User: The target is a ferredoxin from Thermoactinomycetaceae: MRKKQLTVGSLLPGTKGEPAAKSEQTINLSTSRTTTKHKMTSQPFIKVKQHDRIFTLTPHSGKTMLEAALSQNQLIDYKCRKGNCGKCKVRVMEGSELISSPTSKELGKLKKELAEGYRLACQTIIN
The starting minibinder is: SEYENLANPKLRYIYRKVPEKFAKYYKIVYPIVRRENPGLTEEEIQEAVAYLLEEILKDELNS

Folding the sequences together gives this model.
Amino acid sequence: MRKKQLTVGSLLPGTKGEPAAKSEQTINLSTSRTTTKHKMTSQPFIKVKQHDRIFTLTPHSGKTMLEAALSQNQLIDYKCRKGNCGKCKVRVMEGSELISSPTSKELGKLKKELAEGYRLACQTIIN
Amino acid sequence: SEYENLANPKLRYIYRKVPEKFAKYYKIVYPIVRRENPGLTEEEIQEAVAYLLEEILKDELNS
């Protein structure tokens, strides 16, 4: 028969909890700034691959994927920023629901690759 | 399938030649063309889609 588990630490939370106060404040500040990579927070992110590099972006609504990436030091390759050169091509691995629908410019440049999850980072708007 | 009854004869032709690839790319191309050309009729939309799919699938159609 299972019985309620009581320990001395549980009965005296104020006595045992003094170091936790500093840790909780530190964790809260760290959580608000650093937990975007951990799945425990459920915070939205966009993951893309270019060549052999993986980039993880916080979705900045209203920006292009390229603008958001560069502002976050995710140095995706690019050239023209106008959708003409194709240098900003990335494959969207996660977060496709957080970005705009493909454009005719992307269709013209990417063709079949659109079906494989490729997008032009300079033409993709974060919702 | 629903693609056998498309009004545009070039779309029916592409479907008959490469049915699996047609279904895959039509579902991508049609919404883009429709969305970016709100003033076109369905007939005009299907003609534009046919042109684009013929270009996209030209290797498959030429073999």
Where do they meet?

Expert: Mainly at target residues 101 to 116. On binder helix 2, Tyr25, Ile28, Val29 and Ile32 cover a patch including the target's Pro102, Leu107, Leu114 and Ala115, while Glu36 hydrogen-bonds to target Ser104. Binder Lys24 and, on helix 3, Glu60 form salt bridges to target Glu116 and Lys112, respectively. Every structure and outcome here is a prediction, with no measured affinity behind it.

User: Taking the start as the current lead, what do L11A, Y25L and L52Y do? Binder Leu11 is off the interface, Tyr25 rests on target Lys112 and Ala115, and Leu52 grazes target Leu107.

Expert: The design is inferior by the score. Tyr52 leans on target Leu107, but Leu25 keeps only target Lys112, and the salt bridge to target Glu116 disappears. Those losses may outweigh the gain.

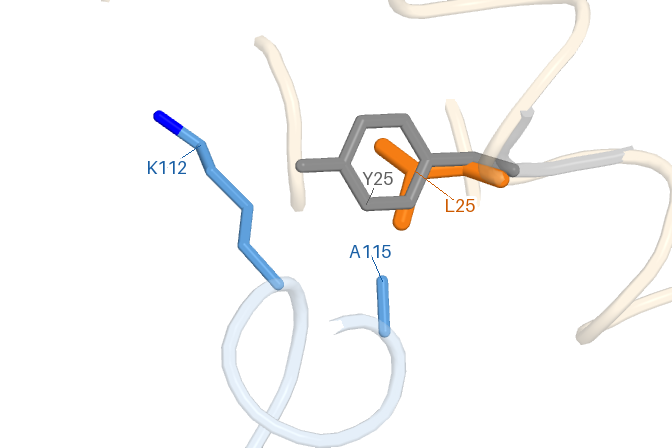
Y25L beside target Lys112 and Ala115, with the old side chain gray, the new orange and the target blue. In every panel, a dashed line is a polar contact in that particular model; the discussion ignores those that don't recur across predictions.

User: And I32V, R35S, E36Q and E60K? Binder Ile32 spans target Pro102, Thr103, Ser104 and Leu107; Arg35, Glu36 and Glu60 bond to target Pro102, Ser104 and Lys112, respectively.

Expert: It comes out far behind in the prediction, with no reliable placement. Shrinking a central hydrophobic residue could contribute, as could facing target Lys112 with another positive charge.

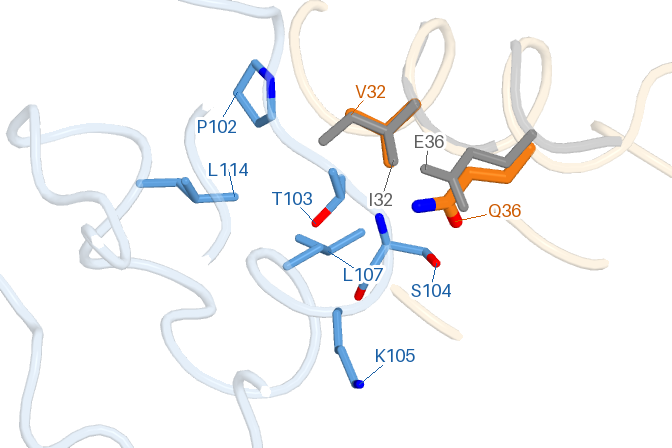
I32V and E36Q overlaid near target Pro102, Ser104 and Leu107.

User: What about V29G, E36H and I56D? Binder Val29 meets target Leu107, Glu36 holds target Ser104, and Ile56 lies along target Lys111 and Lys112.

Expert: The modelled interface deteriorates sharply, leaving the binding mode uncertain. Glycine and aspartate remove nonpolar surface, and histidine probably cannot reproduce glutamate's hydrogen bonds.

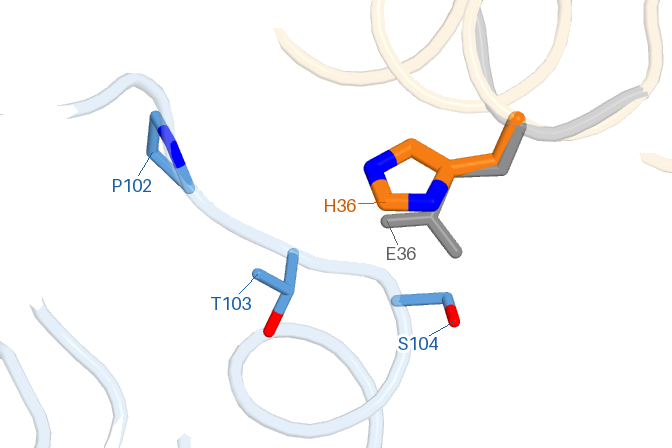
E36H overlaid beside target Pro102, Thr103 and Ser104.

User: How do E20R, A23T and V29I fare? Of these binder positions, only Val29 touches the target, at Leu107.

Expert: The predicted effect is strongly negative, and no dependable complex emerges. Isoleucine's extra carbon may crowd a snug spot, though the other substitutions could matter.

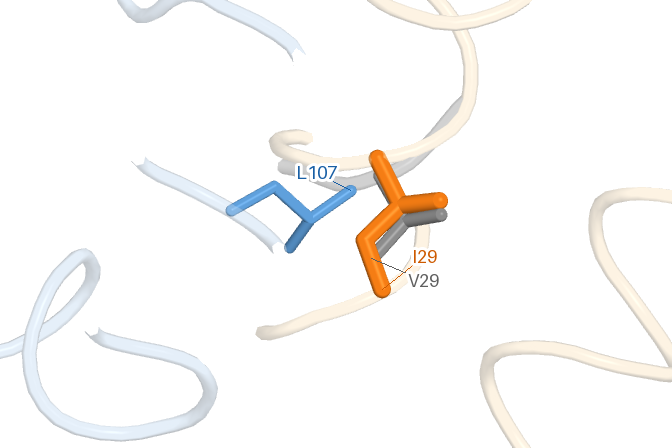
V29I next to target Leu107.

User: Take Y25L, R35K, Q46E and L52Y. Binder Tyr25 covers target Lys112 and Ala115, Arg35 bonds to target Pro102's backbone, Leu52 brushes target Leu107, and Gln46 touches nothing across the interface.

Expert: This comes out behind in the prediction. Tyr52 again rests on target Leu107, while Leu25 only skims its partners and Lys35 grazes target Ser101. Looser contact along helix 2 may be the cost.

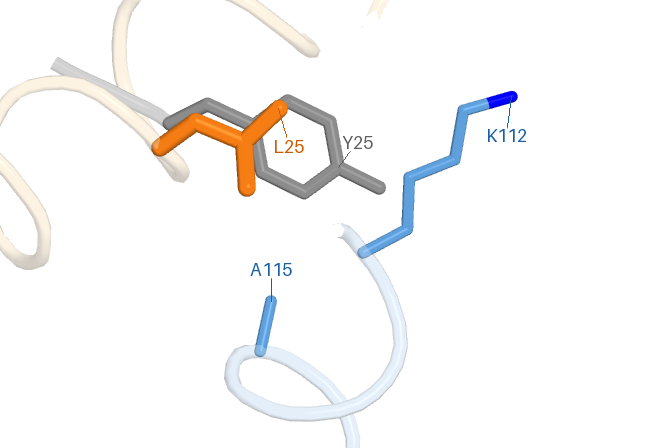
Y25L with target Lys112 and Ala115.

User: What of V29A, L57K and E60I? Binder Val29 sits against target Leu107, while Leu57 brushes target Lys112 and Glu60 pairs with it.

Expert: By the score it is far inferior, without a trustworthy arrangement. Alanine offers less nonpolar surface, and an acid near target Lys112 is removed as a positive charge arrives, which probably repels it.

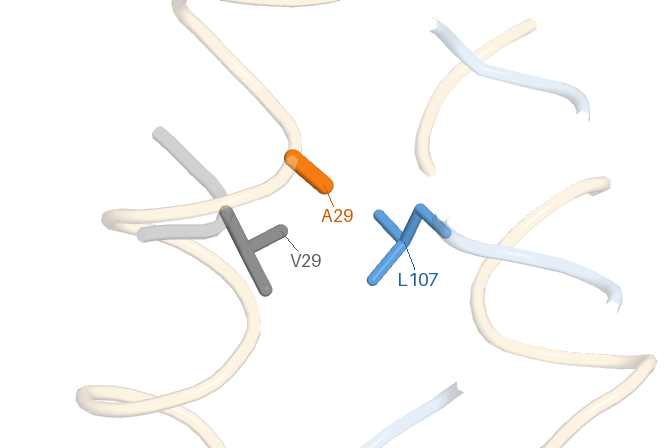
V29A facing target Leu107.

User: And K24E, I28L, V29L and R35Y? Binder Lys24 pairs with target Glu116, Ile28 covers target Leu114 and Ala115, Val29 meets target Leu107, and Arg35 bonds to target Pro102.

Expert: The prediction puts it far behind and cannot place it with confidence. Glu24 would face another acid, and the leucines may fit differently from the beta-branched residues they replace.

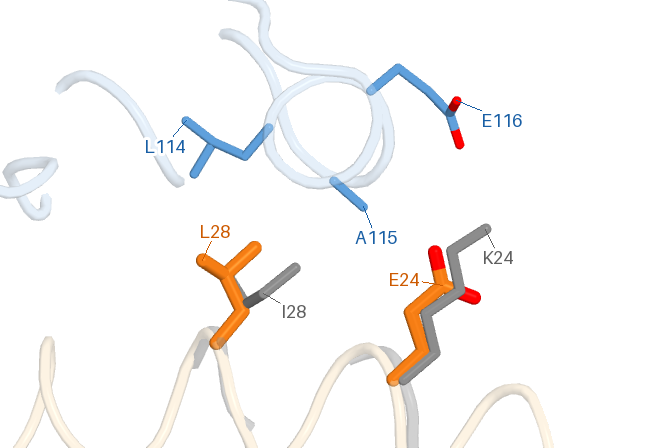
I28L and K24E overlaid near target Leu114, Ala115 and Glu116.

User: What happens with Y25L, P31D and R35K? Binder Tyr25 contacts target Lys112 and Ala115, Arg35 bonds to target Pro102, and Pro31 has no partner.

Expert: The modelled interface improves, making this the current lead. Leu25 keeps both contacts and Lys35 hydrogen-bonds to target Ser101. Binder Lys21, Ile28 and Ile56 gain target Lys112, Pro102 and Leu107, respectively, although Glu36 loses target Thr103. Removing a proline may let helix 2 settle better. Both earlier Y25L designs also carried L52Y, so leucine need not have been their problem.

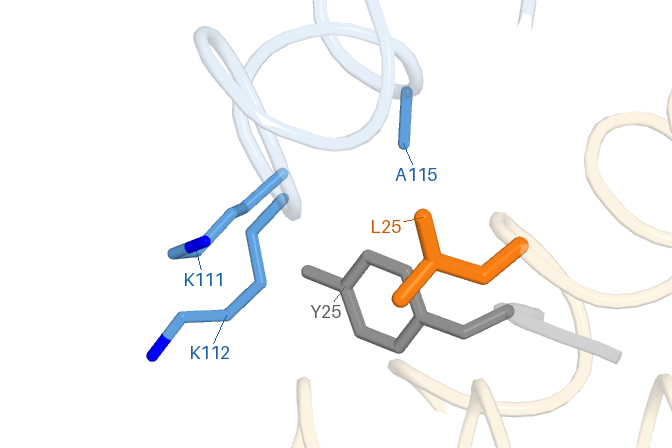
Y25L near target Lys111, Lys112 and Ala115.

User: Do E2P and A7I matter? Both are binder loop positions without lasting target contact.

Expert: Their predicted effect is positive, and both join the current lead. Neither reaches the target, and binder Lys21 loses its contact with target Lys112. The contacts do not explain the gain.

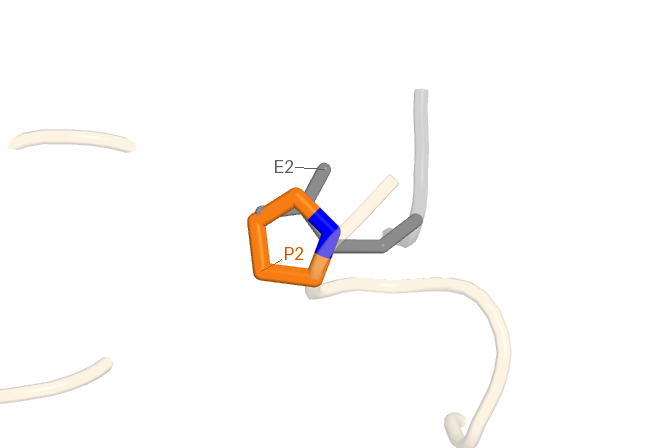
E2P in an overlay, with no target residue close enough to draw.

User: Consider L11A, V29I, D31P and V33I. Among the original binder residues, only Val29 has a target partner, Leu107.

Expert: The modelled interface deteriorates greatly. Ile29 still meets target Leu107, but the binder shifts, with its Ile33 and Asn37 reaching target Val8 and Thr7. Bonds to target Glu116, Ser101 and the Ser104 backbone vanish. Added bulk and the restored proline may displace helix 2.

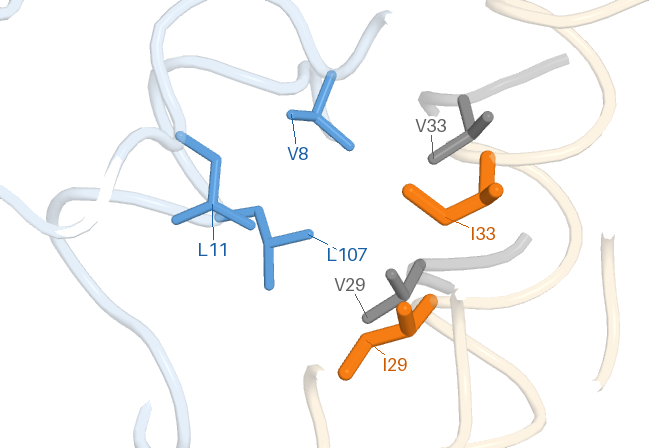
V29I and V33I near target Val8, Leu11 and Leu107.

User: What about K10W and I32N? Binder Lys10 is off the interface; Ile32 lies across target Pro102 to Ser104 and Leu107.

Expert: That design is far inferior by the score, and its placement is unresolved. The likelier cause is polar asparagine in the middle of the hydrophobic patch, though it is not tested alone.

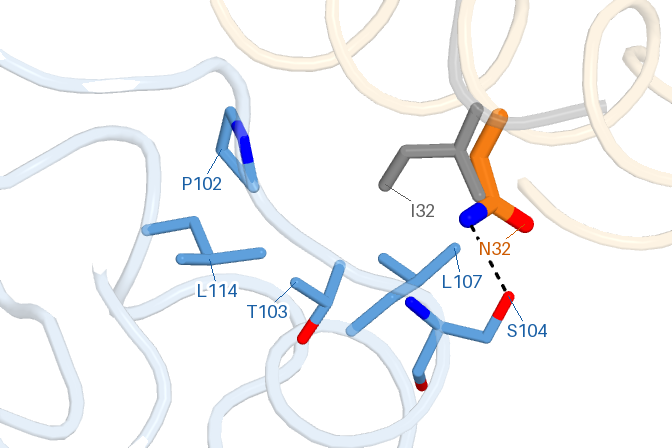
I32N among target Pro102, Thr103, Ser104, Leu107 and Leu114.

User: And K21L, N37D, Y51D and L52E? Only binder Leu52 reaches the target, lightly, at Leu107.

Expert: The predicted effect is heavily negative, with no convincing complex. Three new acids, two replacing bulky helix 3 residues, might unsettle the binder's fold.

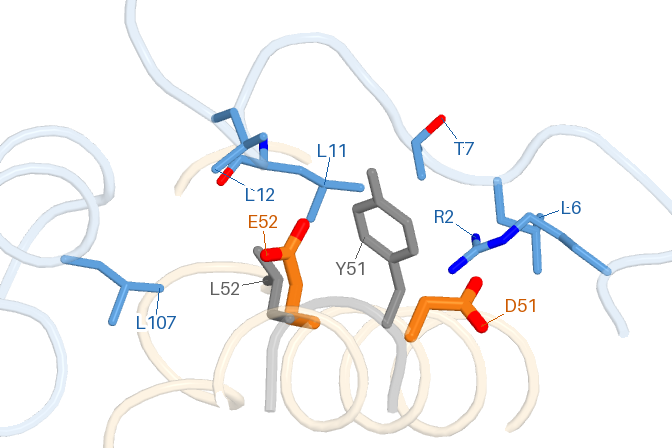
Y51D and L52E overlaid near target Leu6, Leu11, Leu12 and Leu107.

User: How about E47D with L52E? Binder Glu47 has no partner, and Leu52 skims target Leu107.

Expert: It is about level by the score, so the current lead stays. The binder shifts, yet Glu52 still skims target Leu107. This marginal contact apparently tolerates an acid.

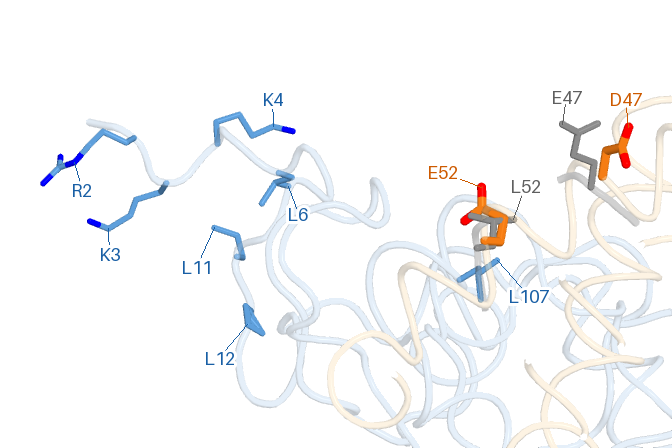
L52E and E47D with target Lys4, Leu6 and Leu107.

User: What follows from V29A, K35T, E47D and E60N? Binder Val29, Lys35 and Glu60 engage target Leu107, Ser101 and Lys112, respectively; Glu47 is free.

Expert: It falls far behind in the prediction. Ala29 hardly reaches target Leu107, Thr35 loses contact, and Asn60 offers target Lys112 a hydrogen bond instead of a salt bridge. Weaker packing and lost charge pairing probably add up.

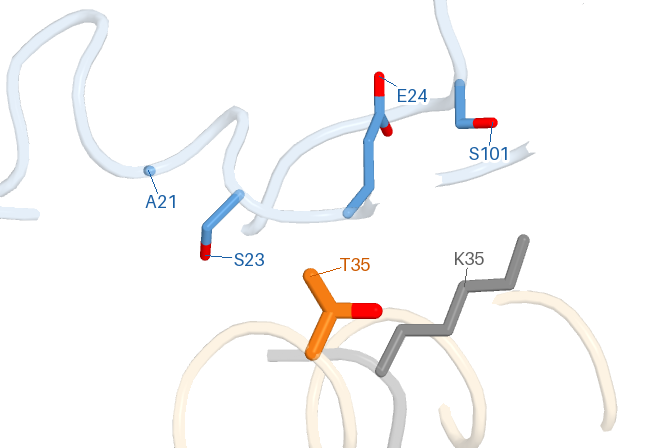
K35T near target Ser101, Ala21, Ser23 and Glu24.

User: And K35R, N37D and Y51D? Binder Lys35 bonds to target Ser101; the other two lack steady partners.

Expert: The modelled interface deteriorates. Arg35 bonds to target Pro102's backbone, and target Ala115 trades binder Ile28 for Lys24. Neither aspartate makes contact, so any harm from them may be indirect.

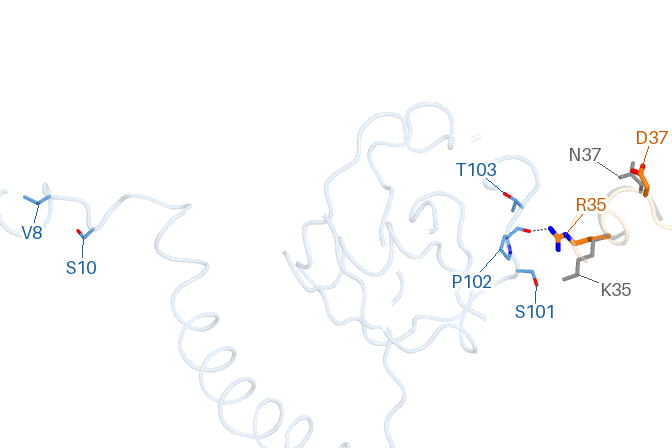
K35R and N37D near target Ser101, Pro102 and Thr103.

User: What do I7P, N37D and L52Y give? Binder Ile7 and Asn37 stand clear of the target, and Leu52 brushes its Leu107.

Expert: A design inferior by the score. Tyr52 contacts target Leu6, Leu11 and Leu107, and Asp37 hydrogen-bonds to target Thr15. These added contacts do not explain the decline, but every design with L52Y has lost ground.

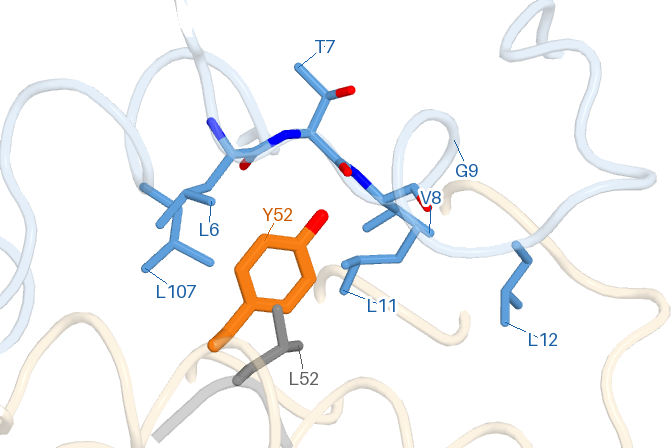
L52Y among target Leu6, Leu11, Leu12 and Leu107.

User: What about E44K and E54D, on binder helix 3 without target contacts?

Expert: The predicted effect is essentially neutral, and neither is kept. Both remain off the interface, which probably explains the tolerance.

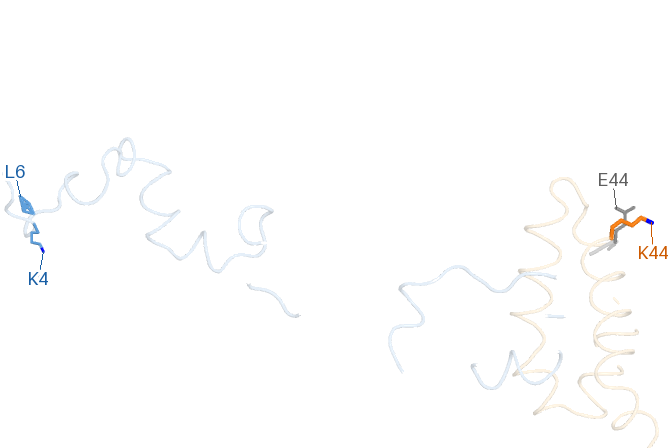
E44K with target Lys4 and Leu6.

User: And N37D, Y51D and L52E together? Again, binder Leu52's light touch on target Leu107 is the only contact.

Expert: By the score, this is far inferior. The binder shifts, its Glu52 displacing Ile56 on target Leu107, and Lys35 bonds to target Pro102's backbone. Since L52E was tolerated with E47D, the aspartates or the accumulated negative charge look more suspect.

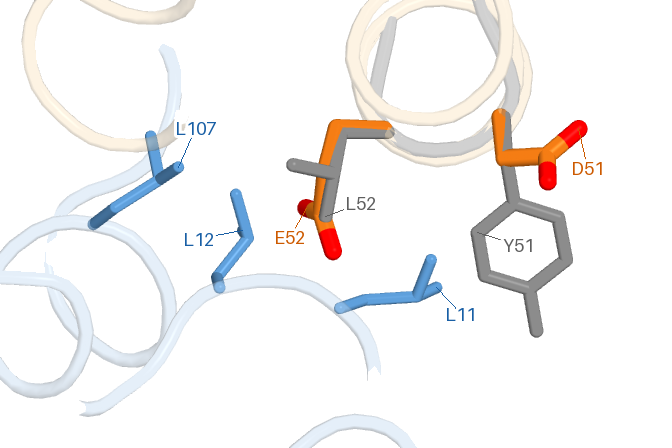
L52E and Y51D overlaid near target Leu11, Leu12 and Leu107.

User: How do K10R, K35L, A48R and E60D fare? Binder Lys35 bonds to target Ser101, Glu60 pairs with target Lys112, and the others make no contact.

Expert: They come out ahead in the prediction and enter the current lead. Asp60 keeps the salt bridge, Leu35 only grazes target Ser101, and neither arginine engages the target. The hydrogen bond from position 35 seems dispensable, but no single substitution can take the credit.

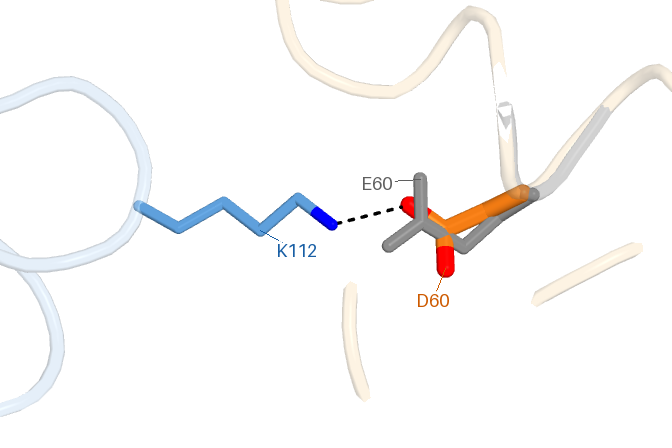
E60D overlaid beside target Lys112.

User: Which design is best overall?

Expert: That last one, far superior to the start by the score, with a confidently modelled interface. It carries E2P, A7I, K10R, Y25L, P31D, R35L, A48R and E60D: SPYENLINPRLRYIYRKVPEKFAKLYKIVYDIVRLENPGLTEEEIQERVAYLLEEILKDDLNS

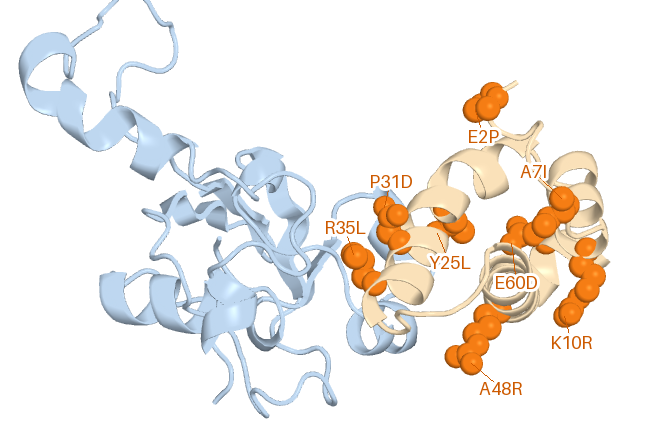
The final complex, with the target pale blue, the binder pale orange and side chains changed from the start as orange spheres.

User: What does this target want from a binder?

Expert: The predictions favor a closely fitted hydrophobic face: binder Leu25, Ile28, Val29 and Ile32, backed by Ile56 and Leu57, covering target Pro102, Leu107, Leu114, Ala115 and the stems of Lys111 and Lys112. Around it, they favor binder Glu36 bonding to target Ser104, Lys24 pairing with target Glu116, and an acid at 60 for target Lys112.

They disfavor resizing binder Val29, a smaller or polar residue at 32, proline at 31, tyrosine at 52, aspartates at both 37 and 51, and removing or reversing the charges at 24 and 60. These substitutions all came in combinations, so each warning remains an inference.